Scientist: What stands out at this site is a tryptophan, the next-to-last residue of the target chain, which offers a binder a broad aromatic surface. The target is a bacterial cyclic nucleotide-binding domain-containing protein, and the binder is a nanobody. Here are the two chains, each numbered sequentially from its first residue.

Target: DDKVAFLSAHPIFREIDRDALTQLCQYAKTRKFRKGAVVFSKGDPGDRLLLVMSGTVKIGVSAASGRSTIFNLVAAGALFGEIAFLDGSARTADAVANTACEILTFDKRDFLPFMQSQPVLLMKFIELLCQRLRWV

Starting binder, the first reference: QVQLVESGGGLVQAGGSLRLSCAASGYDSEDYTMGWYRQAPGKERELVAGILWSLPRPYYADSVKGRFTISRDNAKNTVYLQMNSLKPEDTAVYYCAATNIFVPGKFYWGQGTQVTVSS

Predicted complex (target, then binder):
Amino acid sequence: DDKVAFLSAHPIFREIDRDALTQLCQYAKTRKFRKGAVVFSKGDPGDRLLLVMSGTVKIGVSAASGRSTIFNLVAAGALFGEIAFLDGSARTADAVANTACEILTFDKRDFLPFMQSQPVLLMKFIELLCQRLRWV
Amino acid sequence: QVQLVESGGGLVQAGGSLRLSCAASGYDSEDYTMGWYRQAPGKERELVAGILWSLPRPYYADSVKGRFTISRDNAKNTVYLQMNSLKPEDTAVYYCAATNIFVPGKFYWGQGTQVTVSS
């Protein structure tokens, strides 16, 4: 349906068999947020991976001195929350809806076994991490 | 290097139409989300419309739904915003933006094009 259509065209997920994506989507939850709503807070458990389906999200990081807040905008199509998700740490930043947005969430307990069963997805996550290292 | 050049802005009467273009270079469009943003004086820059290369689902802000259409010509590497039934509230500088879905938080912006809607 709508989630399966979105993932089957998505650059990270599109090489995965449609039957497998259908199973993944049974575990995925669509969350809607109005502008200004909190998606997650610093210190929260990092047990979910998030994918923006529409709109934008601000991710805020306060400097250690407390003098400034650094915000990254995350647009539709992007995955976020992957670091805490992968390494088991707590969230290190706040995520707040910058616009009204629709976000697809995956619980770690469902997504990790799925990812392990799909080597192509593992390779896409490695590519994601490598590209992020190059841009740091 | 990703470069974006907007064109098509101008002065138009309320009820009129304009078509904005964003010529893009220096990137593979498959991995980028493209969007149109606007900023009126004294206001925050806001997302107006967005399109992901492979996805059939463009995004529109509620304030422009039914009036604006985003589209893409991949052969020309150009994104368009067709703006119909323009209102004075649509007056703003319009910016094209691109962001790589693998590296969230990195946005590339055009220089902006002024749209002025007179009553």
């Amino acid at each position: 349906d709508d989630k399966v259509a979105f993932l089957s065209a998505h650059p990270i997920f599109r090489e995965i068999d449609r039957d497998a994506l259908t199973q993944l989507c049974q575990y995925a939850k669509t969350r809607k947020f109005r502008k200004g709503a909190v998606v997650f807070s610093k210190g929260d458990p990092g047990d979910r991976l998030l994918l923006v389906m529409s709109g934008t999200v601000k991710i805020g990081v306060s400097a250690a001195s407390g003098r400034s807040t650094i915000f990254n905008l995350v647009a539709a199509g992007a995955l976020f929350g992957e670091i805490a998700f992968l390494d088991g740490s707590a969230r290190t930043a706040d995520a707040v809806a910058n616009t009204a947005c629709e976000i697809l969430t995956f619980d770690k307990r469902d997504f990790l076994p799925f990812m392990q069963s799909q080597p192509v997805l593992l390779m896409k996550f490695i590519e994601l991490l490598c590209q992020r290292l190059r841009w740091v | 290097q990703v470069q974006l050049v907007e064109s098509g802005g101008g002065l138009v009467q309320a009820g009129g139409s304009l078509r904005l273009s964003c010529a893009a270079s220096g990137y593979d469009s498959e991995d980028y989300t493209m969007g149109w943003y606007r900023q009126a004086p004294g206001k925050e820059r806001e997302l107006v419309a967005g399109i992901l290369w492979s996805l059939p689902r463009p995004y529109y802000a509620d304030s422009v739904k039914g009036r604006f259409t985003i589209s893409r010509d991949n052969a020309k590497n150009t994104v368009y915003l067709q703006m119909n039934s323009l209102k004075p509230e649509d007056t703003a500088v319009y910016y094209c933006a691109a962001t790589n879905i693998f590296v969230p938080g990195k946005f590339y912006w055009g220089q902006g094009t002024q749209v002025t809607v007179s009553s």

What holds them together at the outset?

Colleague: Nothing here was measured at the bench: structures and effects alike come from a prediction model. In the starting model, the binder's third loop does much of the work. Val103 and Lys106 rest on the target's Trp135, Ile101 and Phe102 reach Pro11 and Ile12, and Gly105 pairs backbone to backbone with Leu73. Elsewhere, binder Glu30 forms a salt bridge with target Arg14, and binder Arg57 bridges target Asp2 and Glu102.

Scientist: Take Phe102 to Ser first. The phenylalanine lies against target Ile12, Glu127, Leu128 and Gln131.

Colleague: Predicted affinity stays about level, so the reference stands. Ser102 hydrogen-bonds to Gln131, and its backbone bonds to Arg132. Those polar contacts may make up for the lost aromatic surface.

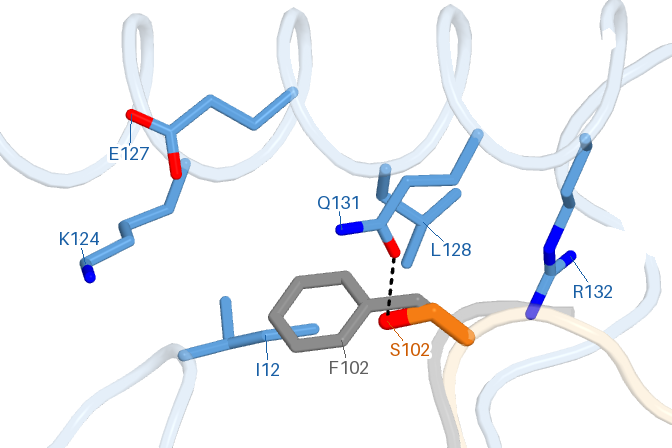
Binder Phe102 to Ser beside target Ile12, Leu128, Gln131 and Arg132, with the old side chain gray, the new one orange and the target's residues blue. Throughout, dashed lines are the polar contacts of just the one model drawn; the text counts only contacts that most of the models share.

Scientist: Next, a design with two replacements, Tyr59 to Leu and Ile101 to Trp. Tyr59 covers target Ser54 and Gly55; Ile101 sits on Pro11 and Gly77.

Colleague: The predicted effect is strongly negative, and the reference is kept. The model can't place this complex with confidence, so there are no new contacts to interpret. Nor can the damage be assigned to either replacement, though tryptophan is much bulkier than isoleucine.

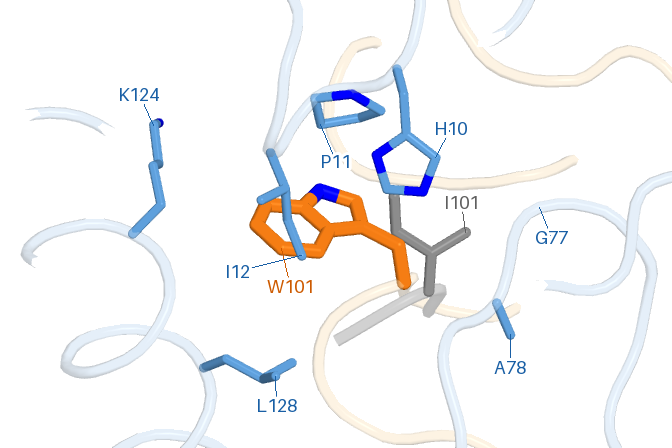
Binder Ile101 to Trp near target Pro11, Ile12, Gly77 and Leu128.

Scientist: What about Tyr108 to Asn? The tyrosine only grazes target Trp135.

Colleague: It performs on a par with the reference in silico, which doesn't change. Asn108 keeps no lasting contact with the target. With so little touching before, there was probably little to lose.

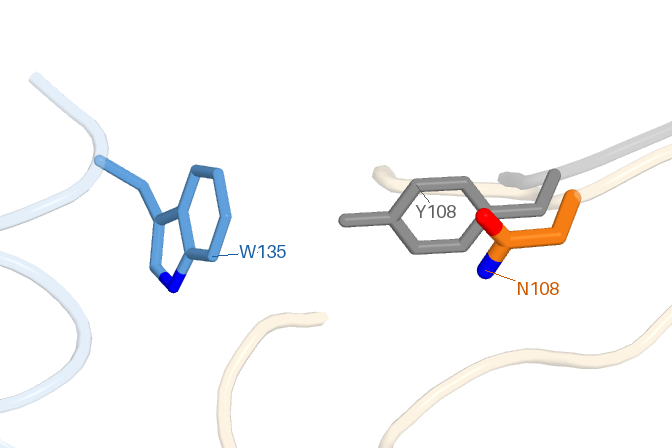
Binder Tyr108 to Asn beside target Trp135.

Scientist: Then Arg57 to Leu. The arginine forms salt bridges with target Asp2 and Glu102 and also lies on Met53.

Colleague: This design is expected to be a weaker binder, so the arginine stays. Leu57 touches Phe6 instead. Leucine carries no charge, so it can't answer the two acids, which probably explains the drop.

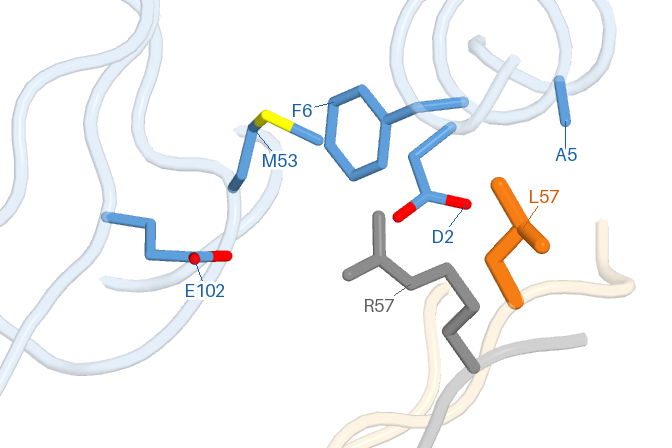
Binder Arg57 to Leu near target Asp2, Phe6, Met53 and Glu102.

Scientist: Another pair: Thr33 to Pro with Phe107 to Asn. Thr33's side chain hydrogen-bonds to the backbone of target Ala76, and Phe107 packs against Leu73.

Colleague: Predicted affinity falls, and the reference is retained. Pro33 has only a marginal touch on Ala76 and Gly77, Asn107 holds nothing steadily, and the Gly105 pairing with Leu73 disappears. There are gains: binder Asp31 bridges Arg14, binder Thr99 meets Ala75, and Ile101's backbone bonds to Arg132. They evidently don't compensate. Proline's side chain can't make threonine's hydrogen bond, but the two replacements' shares remain unknown.

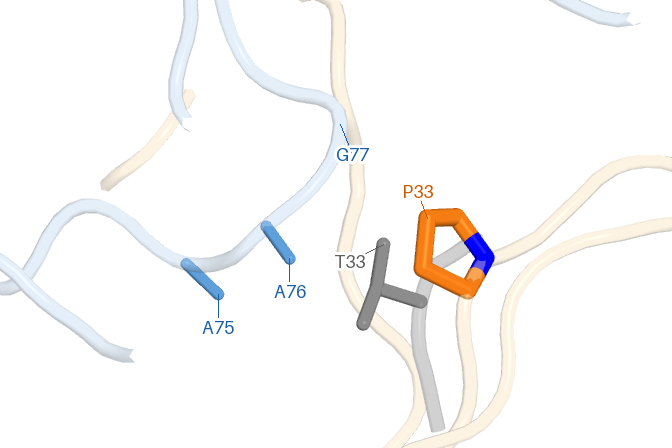
Binder Thr33 to Pro near target Ala75, Ala76 and Gly77.

Scientist: Leu55 to Arg puts a charge where a leucine meets target Phe6 and Ala9.

Colleague: Little changes in the prediction, and the reference remains as it was. Arg55 finds no stable partner on the target. The contacts don't explain why losing the leucine costs nothing; perhaps it was contributing little.

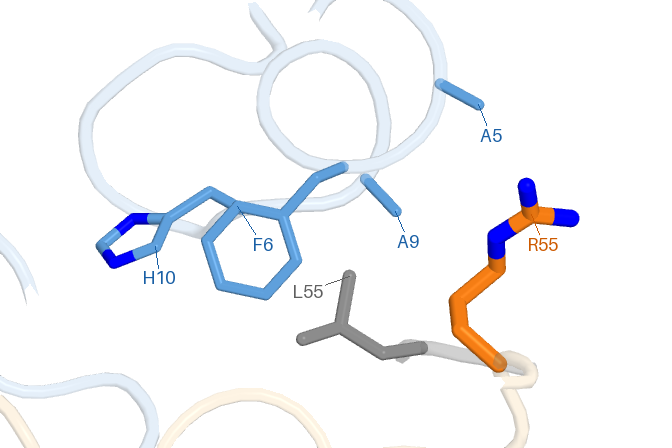
Binder Leu55 to Arg near target Phe6, Ala9 and His10.

Scientist: Now Gly105 to Asn, at the glycine whose backbone pairs with that of target Leu73.

Colleague: The model rates it neutral, and the reference is unchanged. Asn105 lies against Asn72, while the backbone pairing is no longer seen. The new polar neighbor may offset that loss.

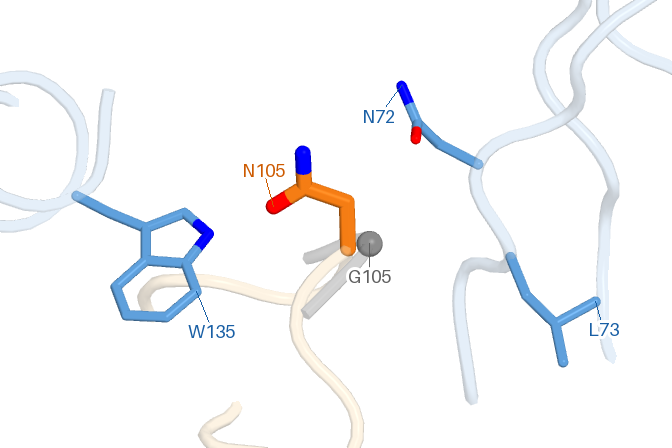
Binder Gly105 to Asn near target Asn72, Leu73 and Trp135.

Scientist: And Gly105 to Leu together with Lys106 to Arg? Lys106 starts out against target Trp135.

Colleague: The pair underperforms the reference in silico and isn't adopted. Arg106 still covers Trp135, and Leu105 rests on Asn72, but the Leu73 pairing goes. So do Leu55's contact with Ala9 and Pro104's with Val74, while binder Leu47 gains Thr56. A greasy leucine beside polar Asn72 may be a poor match, though the paired design can't prove it.

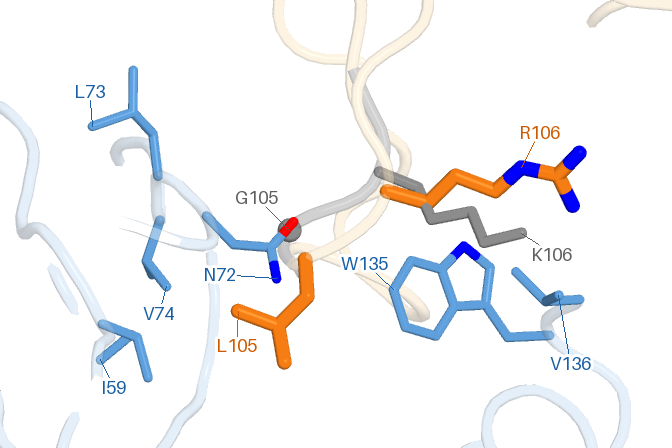
Binder Gly105 to Leu and Lys106 to Arg near target Asn72, Leu73, Val74 and Trp135.

Scientist: Phe107 to Ile comes next, on its own this time, with the phenylalanine against target Leu73.

Colleague: No real shift is predicted, and the reference holds. Ile107 still packs on Leu73, although Gly105's backbone pairing there is lost. One hydrophobic side chain seems able to stand in for another.

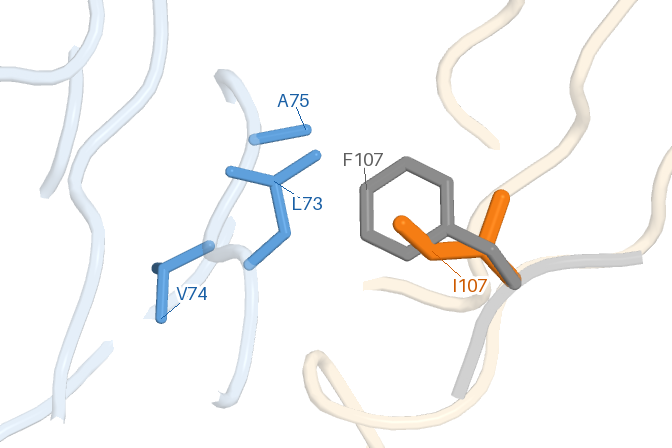
Binder Phe107 to Ile near target Leu73, Val74 and Ala75.

Scientist: Consider Arg57 to Asn plus Gly105 to Asp. That touches both the salt bridges to target Asp2 and Glu102 and the backbone pairing with Leu73.

Colleague: It is expected to be a much weaker binder, and the reference survives intact. The predicted pose is too uncertain to read contacts from. Asparagine is uncharged, so losing the arginine's positive charge probably contributes, as with leucine there; Asp105's share can't be separated.

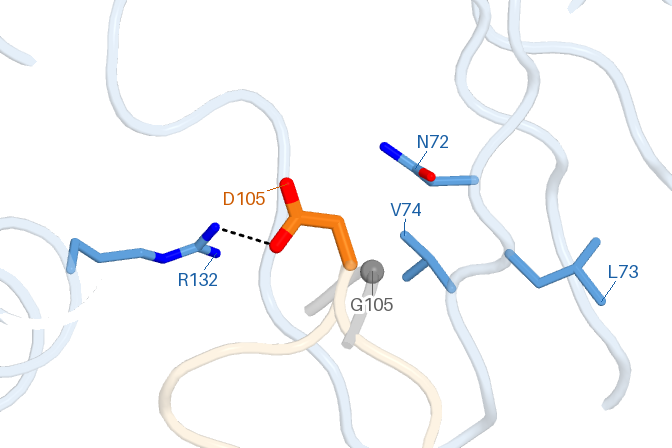
Binder Gly105 to Asp near target Asn72, Leu73, Val74 and Arg132.

Scientist: Back to position 55, with Leu55 to Val. The leucine still touches target Phe6 and Ala9 in the reference.

Colleague: Here the predicted effect is positive, and Val55 is carried into the new reference. It keeps Ala9 but not Phe6, so the contact list doesn't account for the gain. Perhaps a smaller hydrophobic side chain simply suits the small alanine better.

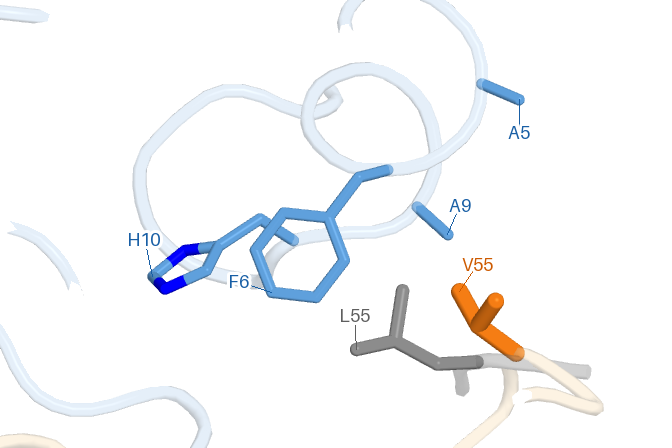
Binder Leu55 to Val near target Phe6, Ala9 and His10.

Scientist: With Val55 in place, what does Phe107 to Tyr do where the phenylalanine meets target Leu73?

Colleague: Predicted affinity barely moves, leaving the Val55 reference in force. Tyr107 stays on Leu73 and adds a hydrogen bond to its backbone. That extra bond brings no predicted benefit, and the contacts don't say why.

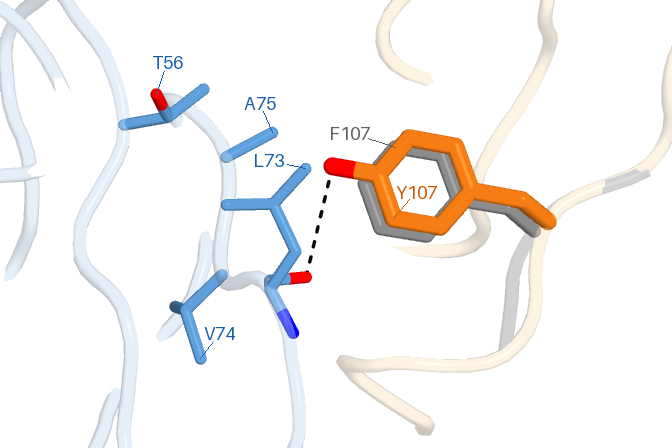
Binder Phe107 to Tyr near target Thr56, Leu73, Val74 and Ala75.

Scientist: Gly105 to Pro, then, at the same backbone pairing with target Leu73.

Colleague: Predicted affinity drops, and the glycine is kept. Pro105 meets Asn72 and Trp135, but the pairing is gone. That can't be the whole story, because asparagine lost it too without a penalty. Proline's rigid ring may add a cost of its own.

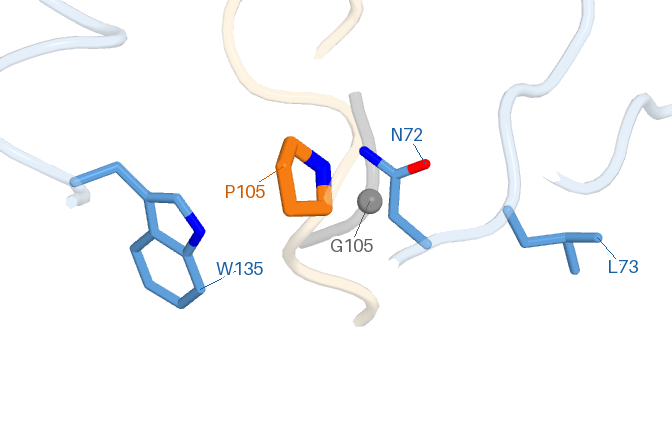
Binder Gly105 to Pro near target Asn72, Leu73 and Trp135.

Scientist: Tyr59 to Lys swaps the ring over target Ser54 and Gly55 for a charged chain.

Colleague: The design falls far behind the reference in silico, and the tyrosine stays. No trustworthy pose emerges. The likely reason is the loss of a flat aromatic surface, with a positive charge set over an uncharged patch.

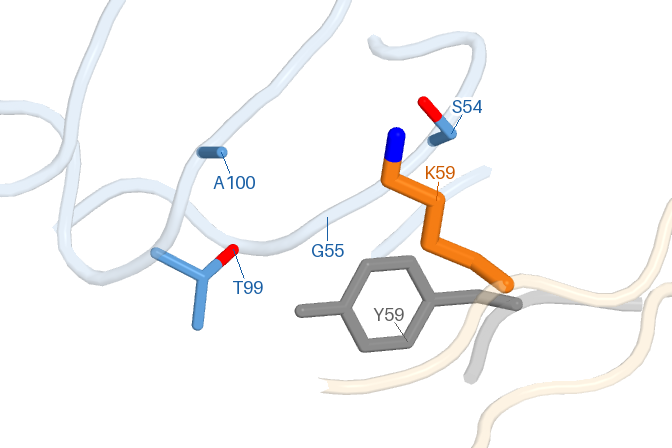
Binder Tyr59 to Lys near target Ser54, Gly55, Thr99 and Ala100.

Scientist: How about Leu52 to Ile, at a leucine touching target Phe6 and Ala76?

Colleague: This one is expected to be a stronger binder, so the reference now carries Ile52 as well as Val55. Ile52 keeps both contacts and adds Gly77. The two side chains are equal in size, so the different branching may be what improves the fit.

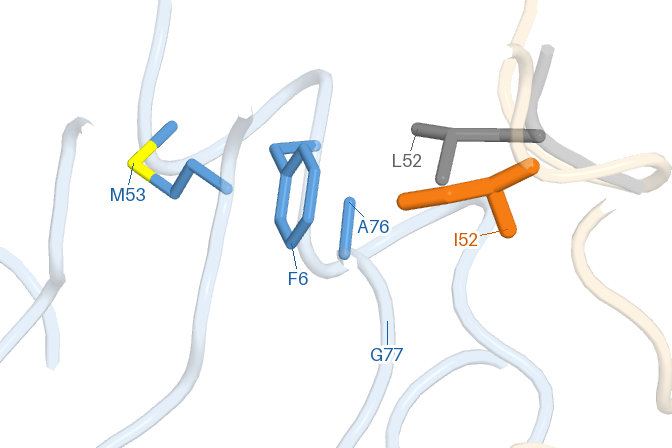
Binder Leu52 to Ile near target Phe6, Met53, Ala76 and Gly77.

Scientist: Next, Arg57 to Leu again, now with Ile101 to Glu. In this reference Arg57 bridges target Asp2 and Glu102 and rests on Phe6; Ile101 covers Pro11 and Gly77.

Colleague: A large predicted loss follows, and the reference is untouched. The complex has no dependable pose. Leu57 alone was already unfavorable, and a charged glutamate is a doubtful substitute for a greasy isoleucine, but its separate effect isn't known.

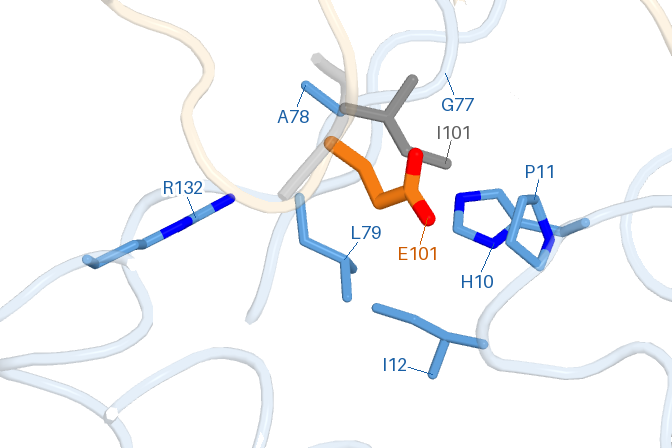
Binder Ile101 to Glu near target Pro11, Ile12, Gly77 and Arg132.

Scientist: And Ser54 to Ala with Pro56 to Gly? Ser54's side chain hydrogen-bonds to the backbone of target Ala9 and touches Pro11, while Pro56 has no steady contact.

Colleague: The double replacement outperforms the reference in silico and is carried forward. Ala54 keeps Pro11 but gives up the hydrogen bond, and Gly56 still touches nothing steadily. The contacts don't explain the gain. Glycine's flexibility might help the loop settle, but the two replacements were never separated.

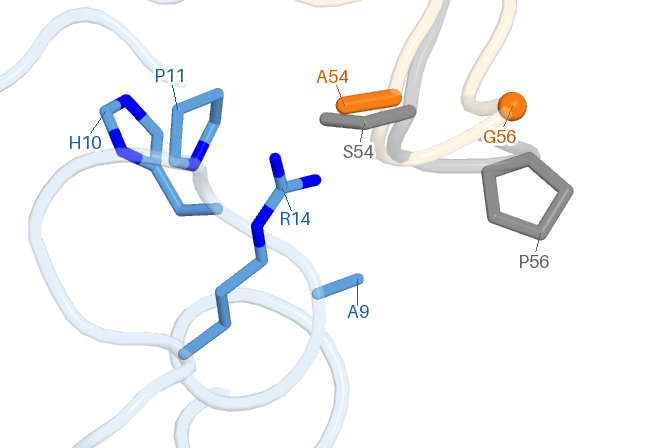
Binder Ser54 to Ala and Pro56 to Gly near target Ala9, His10, Pro11 and Arg14.

Scientist: Which design finishes as the overall best, and how does it differ from the start?

Colleague: It is this last reference, with Ile52, Ala54, Val55 and Gly56. It is predicted to be a far stronger binder than the starting design, and its modelled interface is confident.

Final binder: QVQLVESGGGLVQAGGSLRLSCAASGYDSEDYTMGWYRQAPGKERELVAGIIWAVGRPYYADSVKGRFTISRDNAKNTVYLQMNSLKPEDTAVYYCAATNIFVPGKFYWGQGTQVTVSS

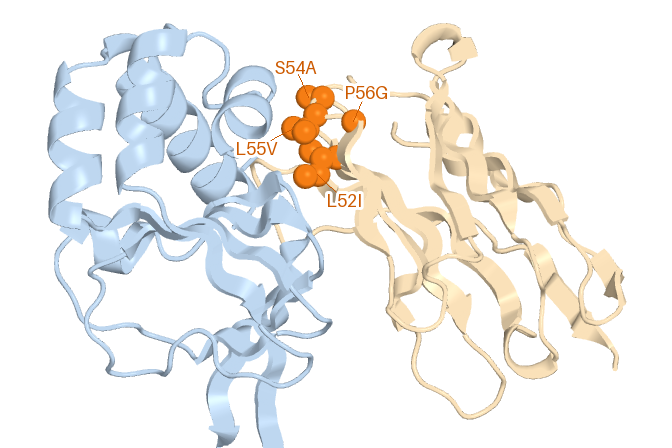
The whole final complex, with the target pale blue, the binder pale orange and the side chains that differ from the start shown as orange spheres.

Scientist: So what does this target want from a binder?

Colleague: The predictions favor a positive charge at position 57, facing target Asp2 and Glu102; leucine alone weakens the design. They also favor an aromatic ring at 59 over Ser54 and Gly55, where lysine is very costly. Near Phe6, Ala9 and Ala76, compact branched side chains do best: isoleucine at 52 and valine at 55. Alanine at 54 with glycine at 56 helps as a pair.

In the third loop, glycine or asparagine suits 105, and proline is best avoided; leucine and aspartate look risky but were tried only alongside other changes. Position 107 accepts phenylalanine, tyrosine or isoleucine against Leu73. Keeping Ile101 on Pro11 and Gly77 seems prudent, though both its replacements came with a partner. Positions 102 and 108 are more forgiving, tolerating serine and asparagine respectively. Glu30 facing Arg14, and Val103 against Trp135, belong to the final interface too, but neither was varied, so their importance is untested.